# Round-by-round notes on a nanobody against a phage head-tail connector protein

The target is a phage gp6-like head-tail connector protein from the Terrabacteria group, possibly one domain of it. The surface that the binder covers is helical. It includes S4 and L8, most of the stretch from D25 to T37, then K40 and L49. Greasy residues (L8, A30, L31, I32, L36, L49) sit among small polar ones, and D25, E27 and E33 add negative charge.

Every structure and every binding outcome here is computed; none has been measured.

The binder is a nanobody, which meets its target mainly through three loops, CDR1 to CDR3. Numbering runs sequentially along each chain as shown. Each round starts from the best design so far, and substitutions carry forward only when a round yields a new best.

Target sequence: MSVSSNLLNLVKSSLMISESESFADTELSALIESALTLVKSTGVSDTHLLDHDVQSLVLIYVKTFFGFKGDGSVKELPQAFYFLLKQVSISKGT

Starting binder sequence: QVQLQESGGGLVQAGGSLRLSCAASGGTSSISAMAWFRQAPGKAREFAAGIYKLSDITDYEDSVKGRFTISRDNAKNTMYLQMNSLKPEDTAVYYCAAMPLRPRPRPLREENFDYWGKGTQVTVSS

Predicted complex (target, then binder):
């Protein structure tokens, strides 16, 4: 199993989706790529993109944007995400 | 701006293999994903395989899963499609496509790809 498969499976596990269920794989993969793009844009180096704290950022990002909110509200990342992102960018930026 | 050039198509007997290449140039840092789409005669163009740039997560159409392998070489800005166990049903024009980097997430669906190559013909004889 590749490193990429591990991250997708980690995200699925956190959403209580089994590895064998593929119905959300397309959306989840897009969200993971978007999360990593955001992390990299703050200056985090490529060699750190699979670190555990980056994985936590990806999880928060995906949980925020995955699925549909029936009330029509705008989905926003929680303050904890921005705090963690700032700490990661300071410690793992180049 | 982004330019895509396919190569590696051709005629092959059923059960054979081909390797397609797609070279990308011009602004490739603004791409979030690349994919192969294919269009058989008289049919709509359909997704075959795709790969995200940062995560390297891949996806495949069910009919090619286990037979096709997509990969990428960052240093060369080139995507590959290794096609094994080819069937006559795989006969199609294969298009390389690239998805621009966007703030909102985008699935690997045709409408989300802005850059397209001219296509390369793959013909699988029985």
């Amino acid at each position: 199993m590749s490193v990429s498969s591990n991250l997708l499976n980690l995200v699925k596990s956190s959403l209580m989706i089994s590895e064998s269920e593929s119905f959300a794989d397309t959306e989840l993969s897009a969200l993971i790529e978007s999360a990593l793009t955001l992390v990299k844009s703050t200056g985090v180096s490529d060699t750190h993109l699979l670190d555990h704290d980056v994985q936590s950022l990806v999880l928060i990002y995906v949980k925020t944007f995955f699925g549909f909110k029936g009330d029509g509200s705008v989905k926003e990342l929680p303050q904890a995400f921005y705090f963690l992102l700032k700490q990661v960018s300071i410690s793992k930026g180049t | 701006q982004v330019q895509l050039q396919e190569s590696g198509g051709g005629l092959v007997q059923a059960g054979g293999s081909l390797r397609l290449s797609c070279a990308a140039s011009g602004g490739t840092s603004s791409i979030s994903a690349m994919a192969w789409f294919r269009q058989a005669p008289g049919k709509a163009r359909e997704f075959a395989a795709g790969i995200y740039k940062l995560s390297d997560i891949t996806d495949y159409e069910d009919s090619v899963k286990g037979r096709f392998t997509i990969s990428r070489d960052n240093a060369k800005n080139t995507m590959y499609l290794q096609m094994n166990s080819l069937k006559p049903e795989d006969t199609a024009v294969y298009y390389c496509a690239a998805m621009p980097l966007r703030p909102r997430p985008r699935p690997l669906r045709e409408e989300n790809f802005d850059y397209w190559g001219k296509g390369t013909q793959v013909t699988v004889s029985s």

Round 1. Four CDR2 substitutions go in together: Y to F at position 52, K to L at 53, S to Y at 55 and D to G at 56. The model cannot place the starting binder reliably, so the old contacts are unknown. Binding with this set is predicted to worsen, and the starting design stays. The new version has no reliable placement either, so the contacts offer no explanation.

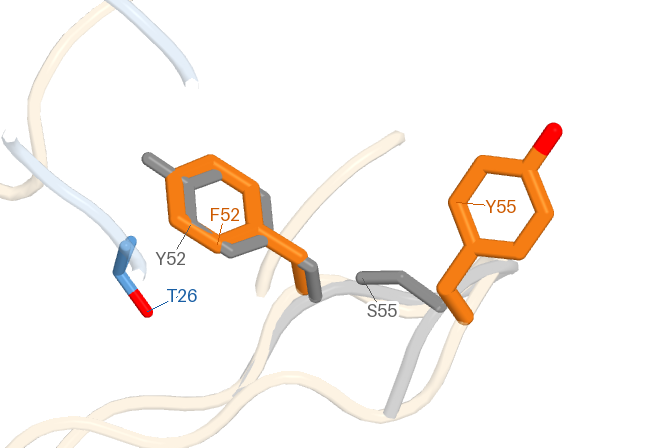
Close-up of S55Y and Y52F, with the old binder laid onto the new pose; old side chains are gray, new ones orange, and the target's T26 blue. Each close-up shows one of several predicted models, with close polar atoms joined by dashes; the description keeps to bonds found in a majority of the models.

Round 2. Y to I at position 52 in CDR2 joins R to N at 104 and R to S at 106 in CDR3. The old contacts are still unresolved. Under this trio, the interface with the target is predicted to become weaker, and nothing is kept. No dependable contacts appear. One possible reason is charge: two arginines are lost facing a surface with several acids.

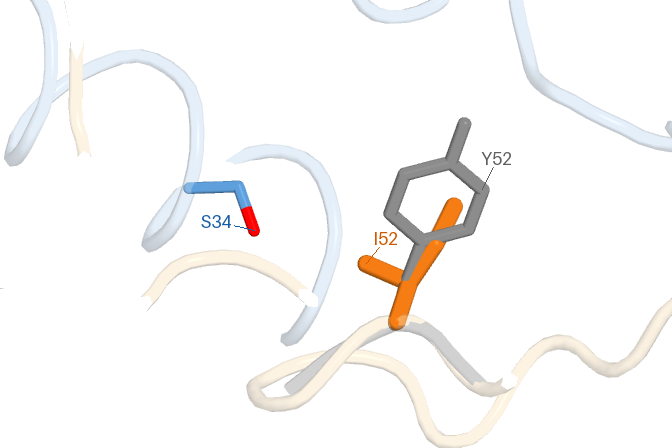
Close-up of Y52I, with the old binder laid onto the new pose and the target's S34 drawn.

Round 3. S to Y at position 55 in CDR2 is paired with L to S at 101 in CDR3, again with no trusted picture of what the old residues touch. Relative to the best design so far, the pair is predicted to weaken the association with the target. The starting design remains in place. The binder's position is still uncertain, so the cause stays open.

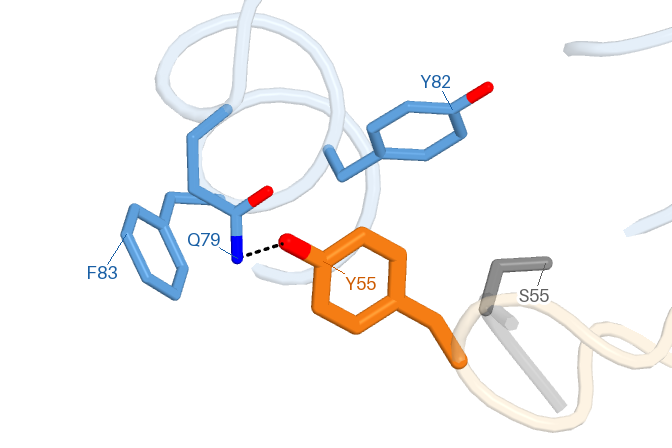
Close-up of S55Y, with the old binder laid onto the new pose and the target's Q79, Y82 and F83 drawn.

Round 4. A single substitution, D to G at position 56 in CDR2, replaces an acidic side chain whose contacts are unknown. Introduced into this binder, it is predicted to improve binding, and G56 carries forward. The model now commits to a placement, in which the backbone of G56 hydrogen-bonds to the target's S4. Removing a negative charge near an acid-bearing surface probably helps.

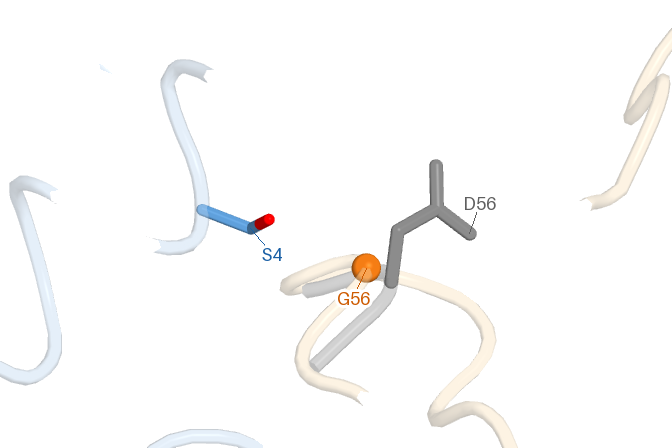
Close-up of D56G, with the target's S4 drawn.

Round 5. The substitutions are L to R at position 54, I to S at 57 and P to V at 105. L54 lies against the target's E33, L36, T37 and K40, and its backbone hydrogen-bonds to E33. I57 nestles against S4, L8, S29 and I32, while P105 rests on A30 and L31. Modelled binding places the trio far below the best design so far, which stays. The confident placement is gone. Swapping greasy side chains for polar or charged ones at 54 and 57 likely costs contact.

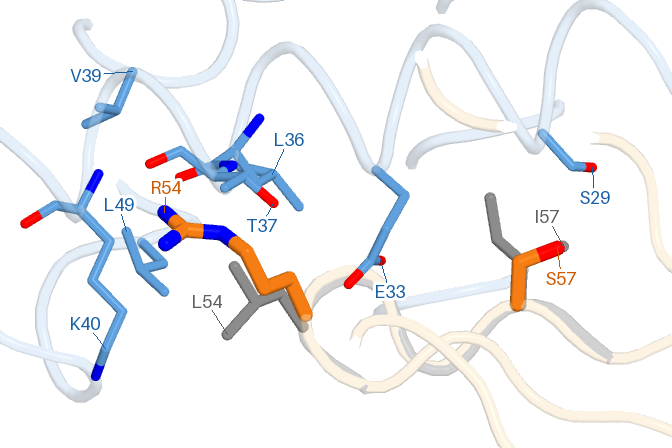
Close-up of L54R and I57S, with the variant laid onto the earlier design's pose and the target's S29, E33, L36, T37, V39, K40 and L49 drawn.

Round 6. S to R at position 32 in CDR1 comes with P to Y at 105 in CDR3. S32 only grazes the target's E33; P105 rests on A30 and L31. Binding with this pair is predicted to worsen greatly, and neither change is kept. The model loses its placement. An arginine near E33 looks reasonable on charge alone, so the known contacts do not explain the result.

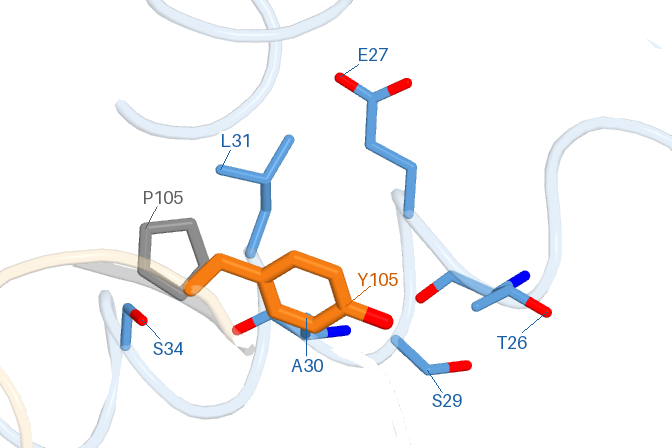
Close-up of P105Y, with the variant laid onto the earlier design's pose and the target's T26, E27, S29, A30, L31 and S34 drawn.

Round 7. Four substitutions are combined: M to L at position 34, G back to D at 56, I to S at 57 and P to G at 105. M34 has no lasting target contact. G56 holds S4 through its backbone, I57 covers S4, L8, S29 and I32, and P105 meets A30 and L31. Under this set, the interface is predicted to become much weaker, and the best design so far stands. No trustworthy placement survives. Serine's loss of greasy surface at 57 is a plausible contributor, though the four cannot be separated.

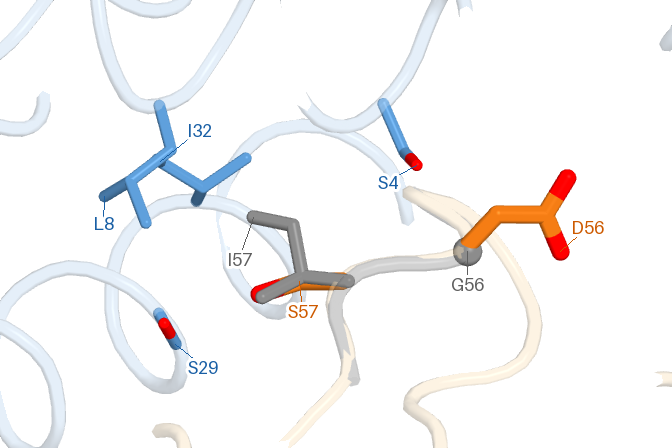
Close-up of I57S and G56D, with the variant laid onto the earlier design's pose and the target's S4, L8, S29 and I32 drawn.

Round 8. Two neighbors in CDR3 change: R to G at position 104 and P to Y at 105. R104 makes only slight contact with the target's S34, and P105 sits on A30 and L31. Relative to the best design so far, the pair is predicted to strengthen the association, so G104 and Y105 carry forward. G104 still grazes S34, while Y105 now leans on E27 and A30. The larger aromatic ring may offer more surface, perhaps only with glycine beside it, since Y105 also appeared in round 6.

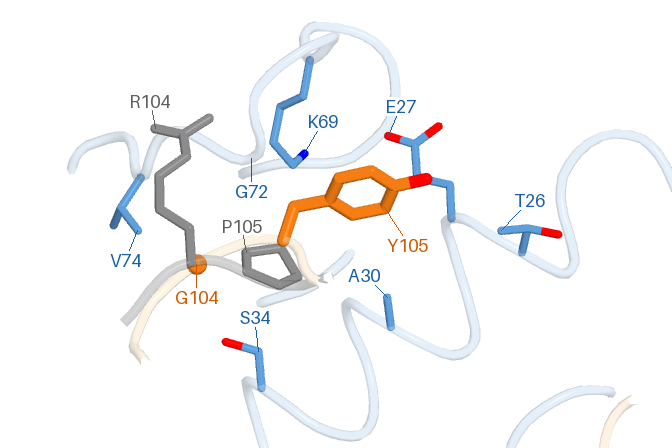
Close-up of P105Y and R104G, with the target's T26, E27, A30, S34, K69, G72 and V74 drawn.

Round 9. S to M at position 55 is tested with R to T at 106. S55 hydrogen-bonds to the target's E33 through both backbone and side chain; R106 brushes A30. Introduced into this binder, the pair is predicted to impair binding severely, and both are dropped. The placement becomes unreliable. Methionine cannot replace the serine side chain's hydrogen bond, which may be part of the cause.

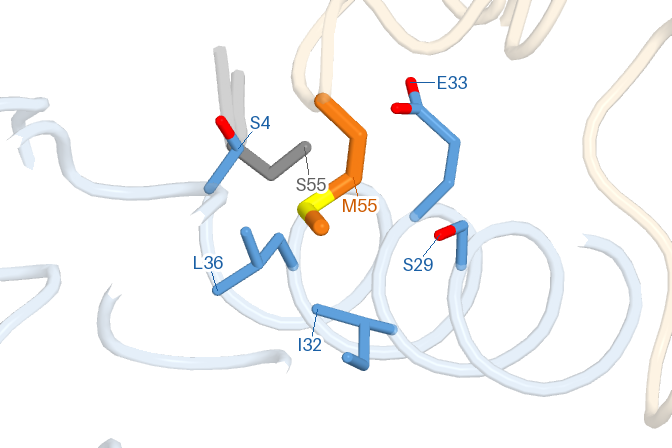
Close-up of S55M, with the target's S4, S29, I32, E33 and L36 drawn.

Round 10. S to D at position 29 in CDR1 joins P to G at 100 and P to T at 107 in CDR3. Neither S29 nor P100 has a steady target contact, and P107 lightly meets T26 and A30. Modelled binding places the trio above the best design so far, and all three carry forward. T107 settles against T26, and Y105 gains a hydrogen bond to E27, while L101 loses its contact with T37. Threonine's polarity may suit T26, but the gain belongs to the group.

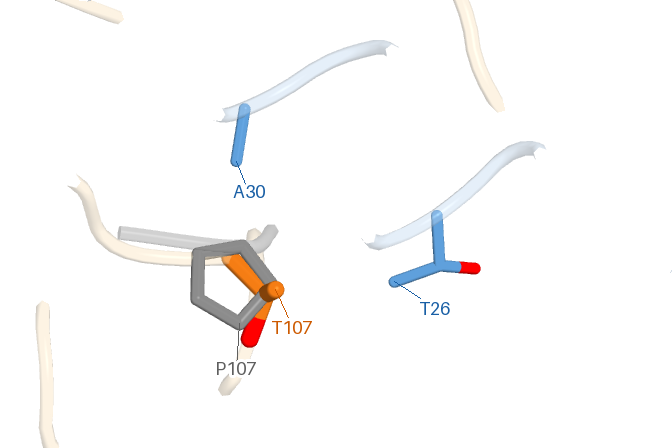
Close-up of P107T, with the target's T26 and A30 drawn.

Round 11. L to P at position 54 and G to A at 56 alter CDR2. L54 covers the target's E33, L36, T37 and K40 and hydrogen-bonds to E33 through its backbone; G56 now just touches S4. Binding with these two is predicted to worsen greatly, and neither is kept. The model no longer settles on a placement. Proline is smaller and stiffer than leucine, which probably suits this contact poorly.

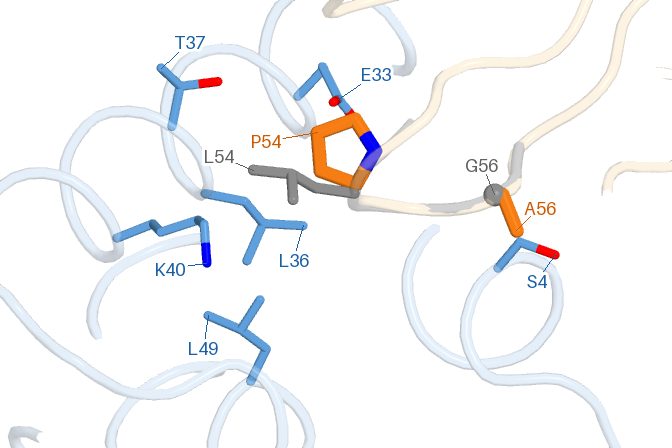
Close-up of L54P and G56A, with the variant laid onto the earlier design's pose and the target's S4, E33, L36, T37, K40 and L49 drawn.

Round 12. G to K at position 104 goes with Y to H at 105. The backbone of G104 hydrogen-bonds to the target's S34; Y105 hydrogen-bonds to E27 and lies against E27, A30 and L31. Under this pair, the interface is predicted to become weaker, and G104 and Y105 stay. K104 merely grazes S34. H105 keeps A30 and L31 and gains a backbone hydrogen bond to S34, but loses E27. Histidine's smaller ring may explain that loss.

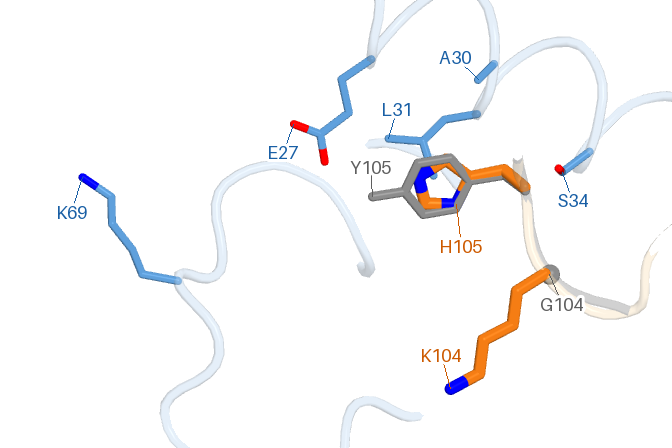
Close-up of Y105H and G104K, with the target's E27, A30, L31, S34 and K69 drawn.

Round 13. S to R at position 32 is tried alone, where serine just reaches the target's E33. Relative to the best design so far, it is predicted to leave the association about the same, and S32 is retained. R32 rests more fully on E33, as opposite charges would allow, but the contacts do not show why this brings no gain.

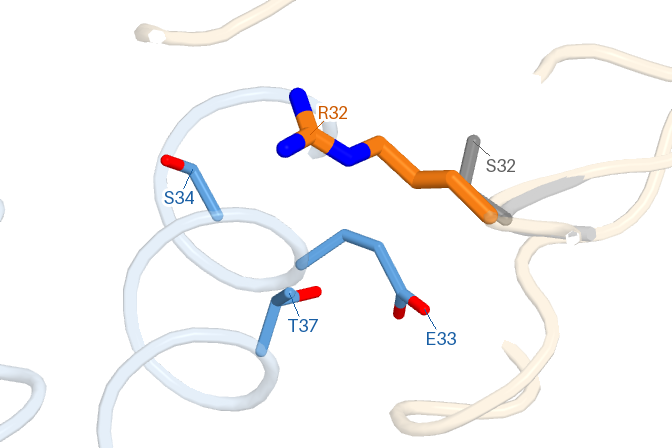
Close-up of S32R, with the target's E33, S34 and T37 drawn.

Round 14. The substitutions are S to G at position 32, L to R at 54, S to T at 55 and R to D at 106. S32 grazes the target's E33 and R106 grazes A30. L54 covers E33, L36, T37 and K40, with a backbone hydrogen bond to E33. S55 bonds to S4 through its backbone and to E33 through backbone and side chain. Introduced together, they are predicted to impair binding severely, and none is kept. The placement fails. Putting a charged arginine where leucine meets greasy L36 may contribute, as in round 5.

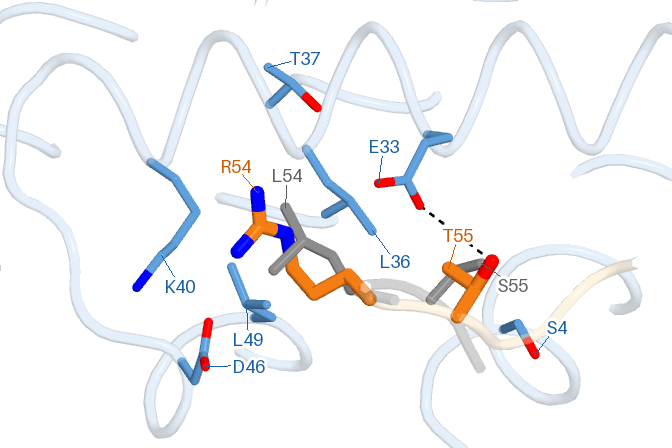
Close-up of L54R and S55T, with the target's S4, E33, L36, T37, K40, D46 and L49 drawn.

Round 15. S to R at position 32, D to L at 59, L to P at 101 and L to F at 108 enter together. S32 skims the target's E33, D59 skims T26, L101 skims T37, and L108 has no steady contact. Modelled binding places the set above the best design so far, and all four carry forward. R32 now lies on T37 and L59 on D25 and S29; P101 and F108 hold nothing steadily, and G104 loses its backbone bond to S34. Removing an acid close to D25 may help, though the set's gain cannot be assigned to one change.

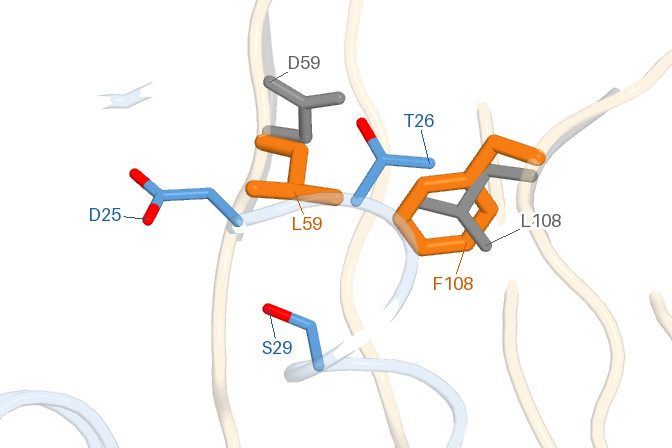
Close-up of D59L and L108F, with the target's D25, T26 and S29 drawn.

Round 16. Y to E at position 52, S to R at 55, L to V at 59 and G to I at 104 are combined. Y52 lies on the target's S29, A30 and E33; S55 hydrogen-bonds to E33 through backbone and side chain; L59 covers D25 and S29; G104 touches S34 lightly. Binding with this set is predicted to worsen greatly, and all four are dropped. No reliable placement remains. Glutamate at 52 would bring negative charge toward E33, a likely penalty.

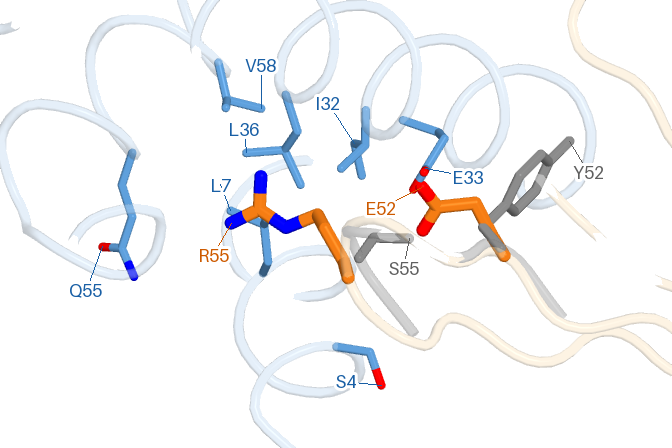
Close-up of S55R and Y52E, with the variant laid onto the earlier design's pose and the target's S4, L7, I32, E33, L36, Q55 and V58 drawn.

Round 17. Three milder substitutions alter CDR2: Y to F at position 52, S to N at 55 and I to V at 57. Y52 meets the target's S29, A30 and E33, S55 hydrogen-bonds to E33 through backbone and side chain, and I57 fills against S4, L8, S29 and I32. Under this trio, the interface is predicted to become much weaker, and the round 15 design stays. The confident placement disappears. Each new side chain resembles the old one, so the contacts alone do not account for so large a drop.

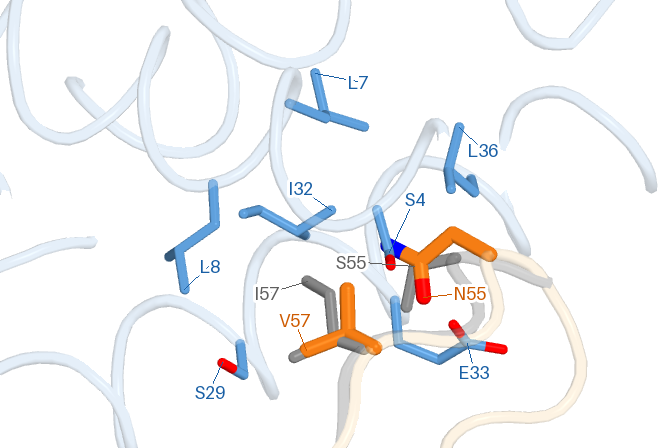
Close-up of I57V and S55N, with the variant laid onto the earlier design's pose and the target's S4, L7, L8, S29, I32, E33 and L36 drawn.

The overall best is the round 15 design, predicted to bind far better than the starting binder and placed with confidence by the model.

Final binder sequence: QVQLQESGGGLVQAGGSLRLSCAASGGTDSIRAMAWFRQAPGKAREFAAGIYKLSGITLYEDSVKGRFTISRDNAKNTMYLQMNSLKPEDTAVYYCAAMGPRPGYRTFREENFDYWGKGTQVTVSS

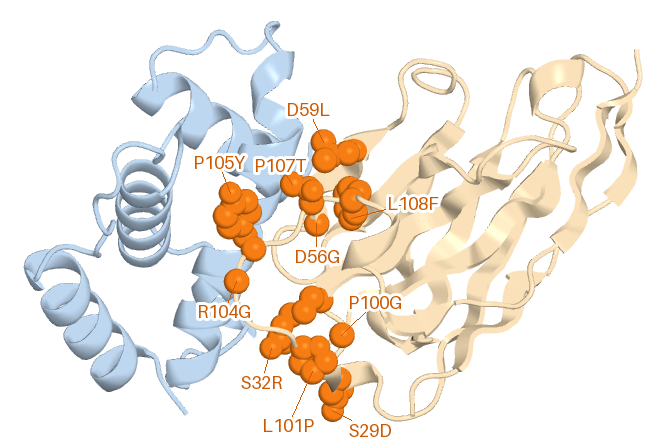
The whole final complex, with the target in pale blue, the binder in pale orange, and the side chains that differ from the start as orange spheres.

What this target wants from a binder, as far as the predictions go, is a CDR2 loop that carries most of the interface. They favor leucine at 54, against E33, L36, T37, K40 and L49, and isoleucine at 57, against S4, L8, S29 and I32. Arginine or proline at 54, and serine or valine at 57, appear only in sets that fall far behind. Serine at 55 suits E33, and no replacement tried there succeeds, though each came with other changes. Tyrosine at 52 is also best left alone, with the same doubt.

Glycine at 56 has the clearest support, because its gain over aspartate was seen in isolation. Leucine at 59 is favored over aspartate, but only as part of a group. In CDR3, the predictions favor tyrosine at 105 beside glycine at 104, reaching A30 and L31, with threonine at 107 against T26. Arginine at 32 is tolerated alone and sits in the best design, without proven benefit of its own.

The things to avoid are added negative charge near D25, E27 and E33, polar or charged replacements for the greasy CDR2 contacts, and the assumption that a mild substitution in CDR2 is a safe one.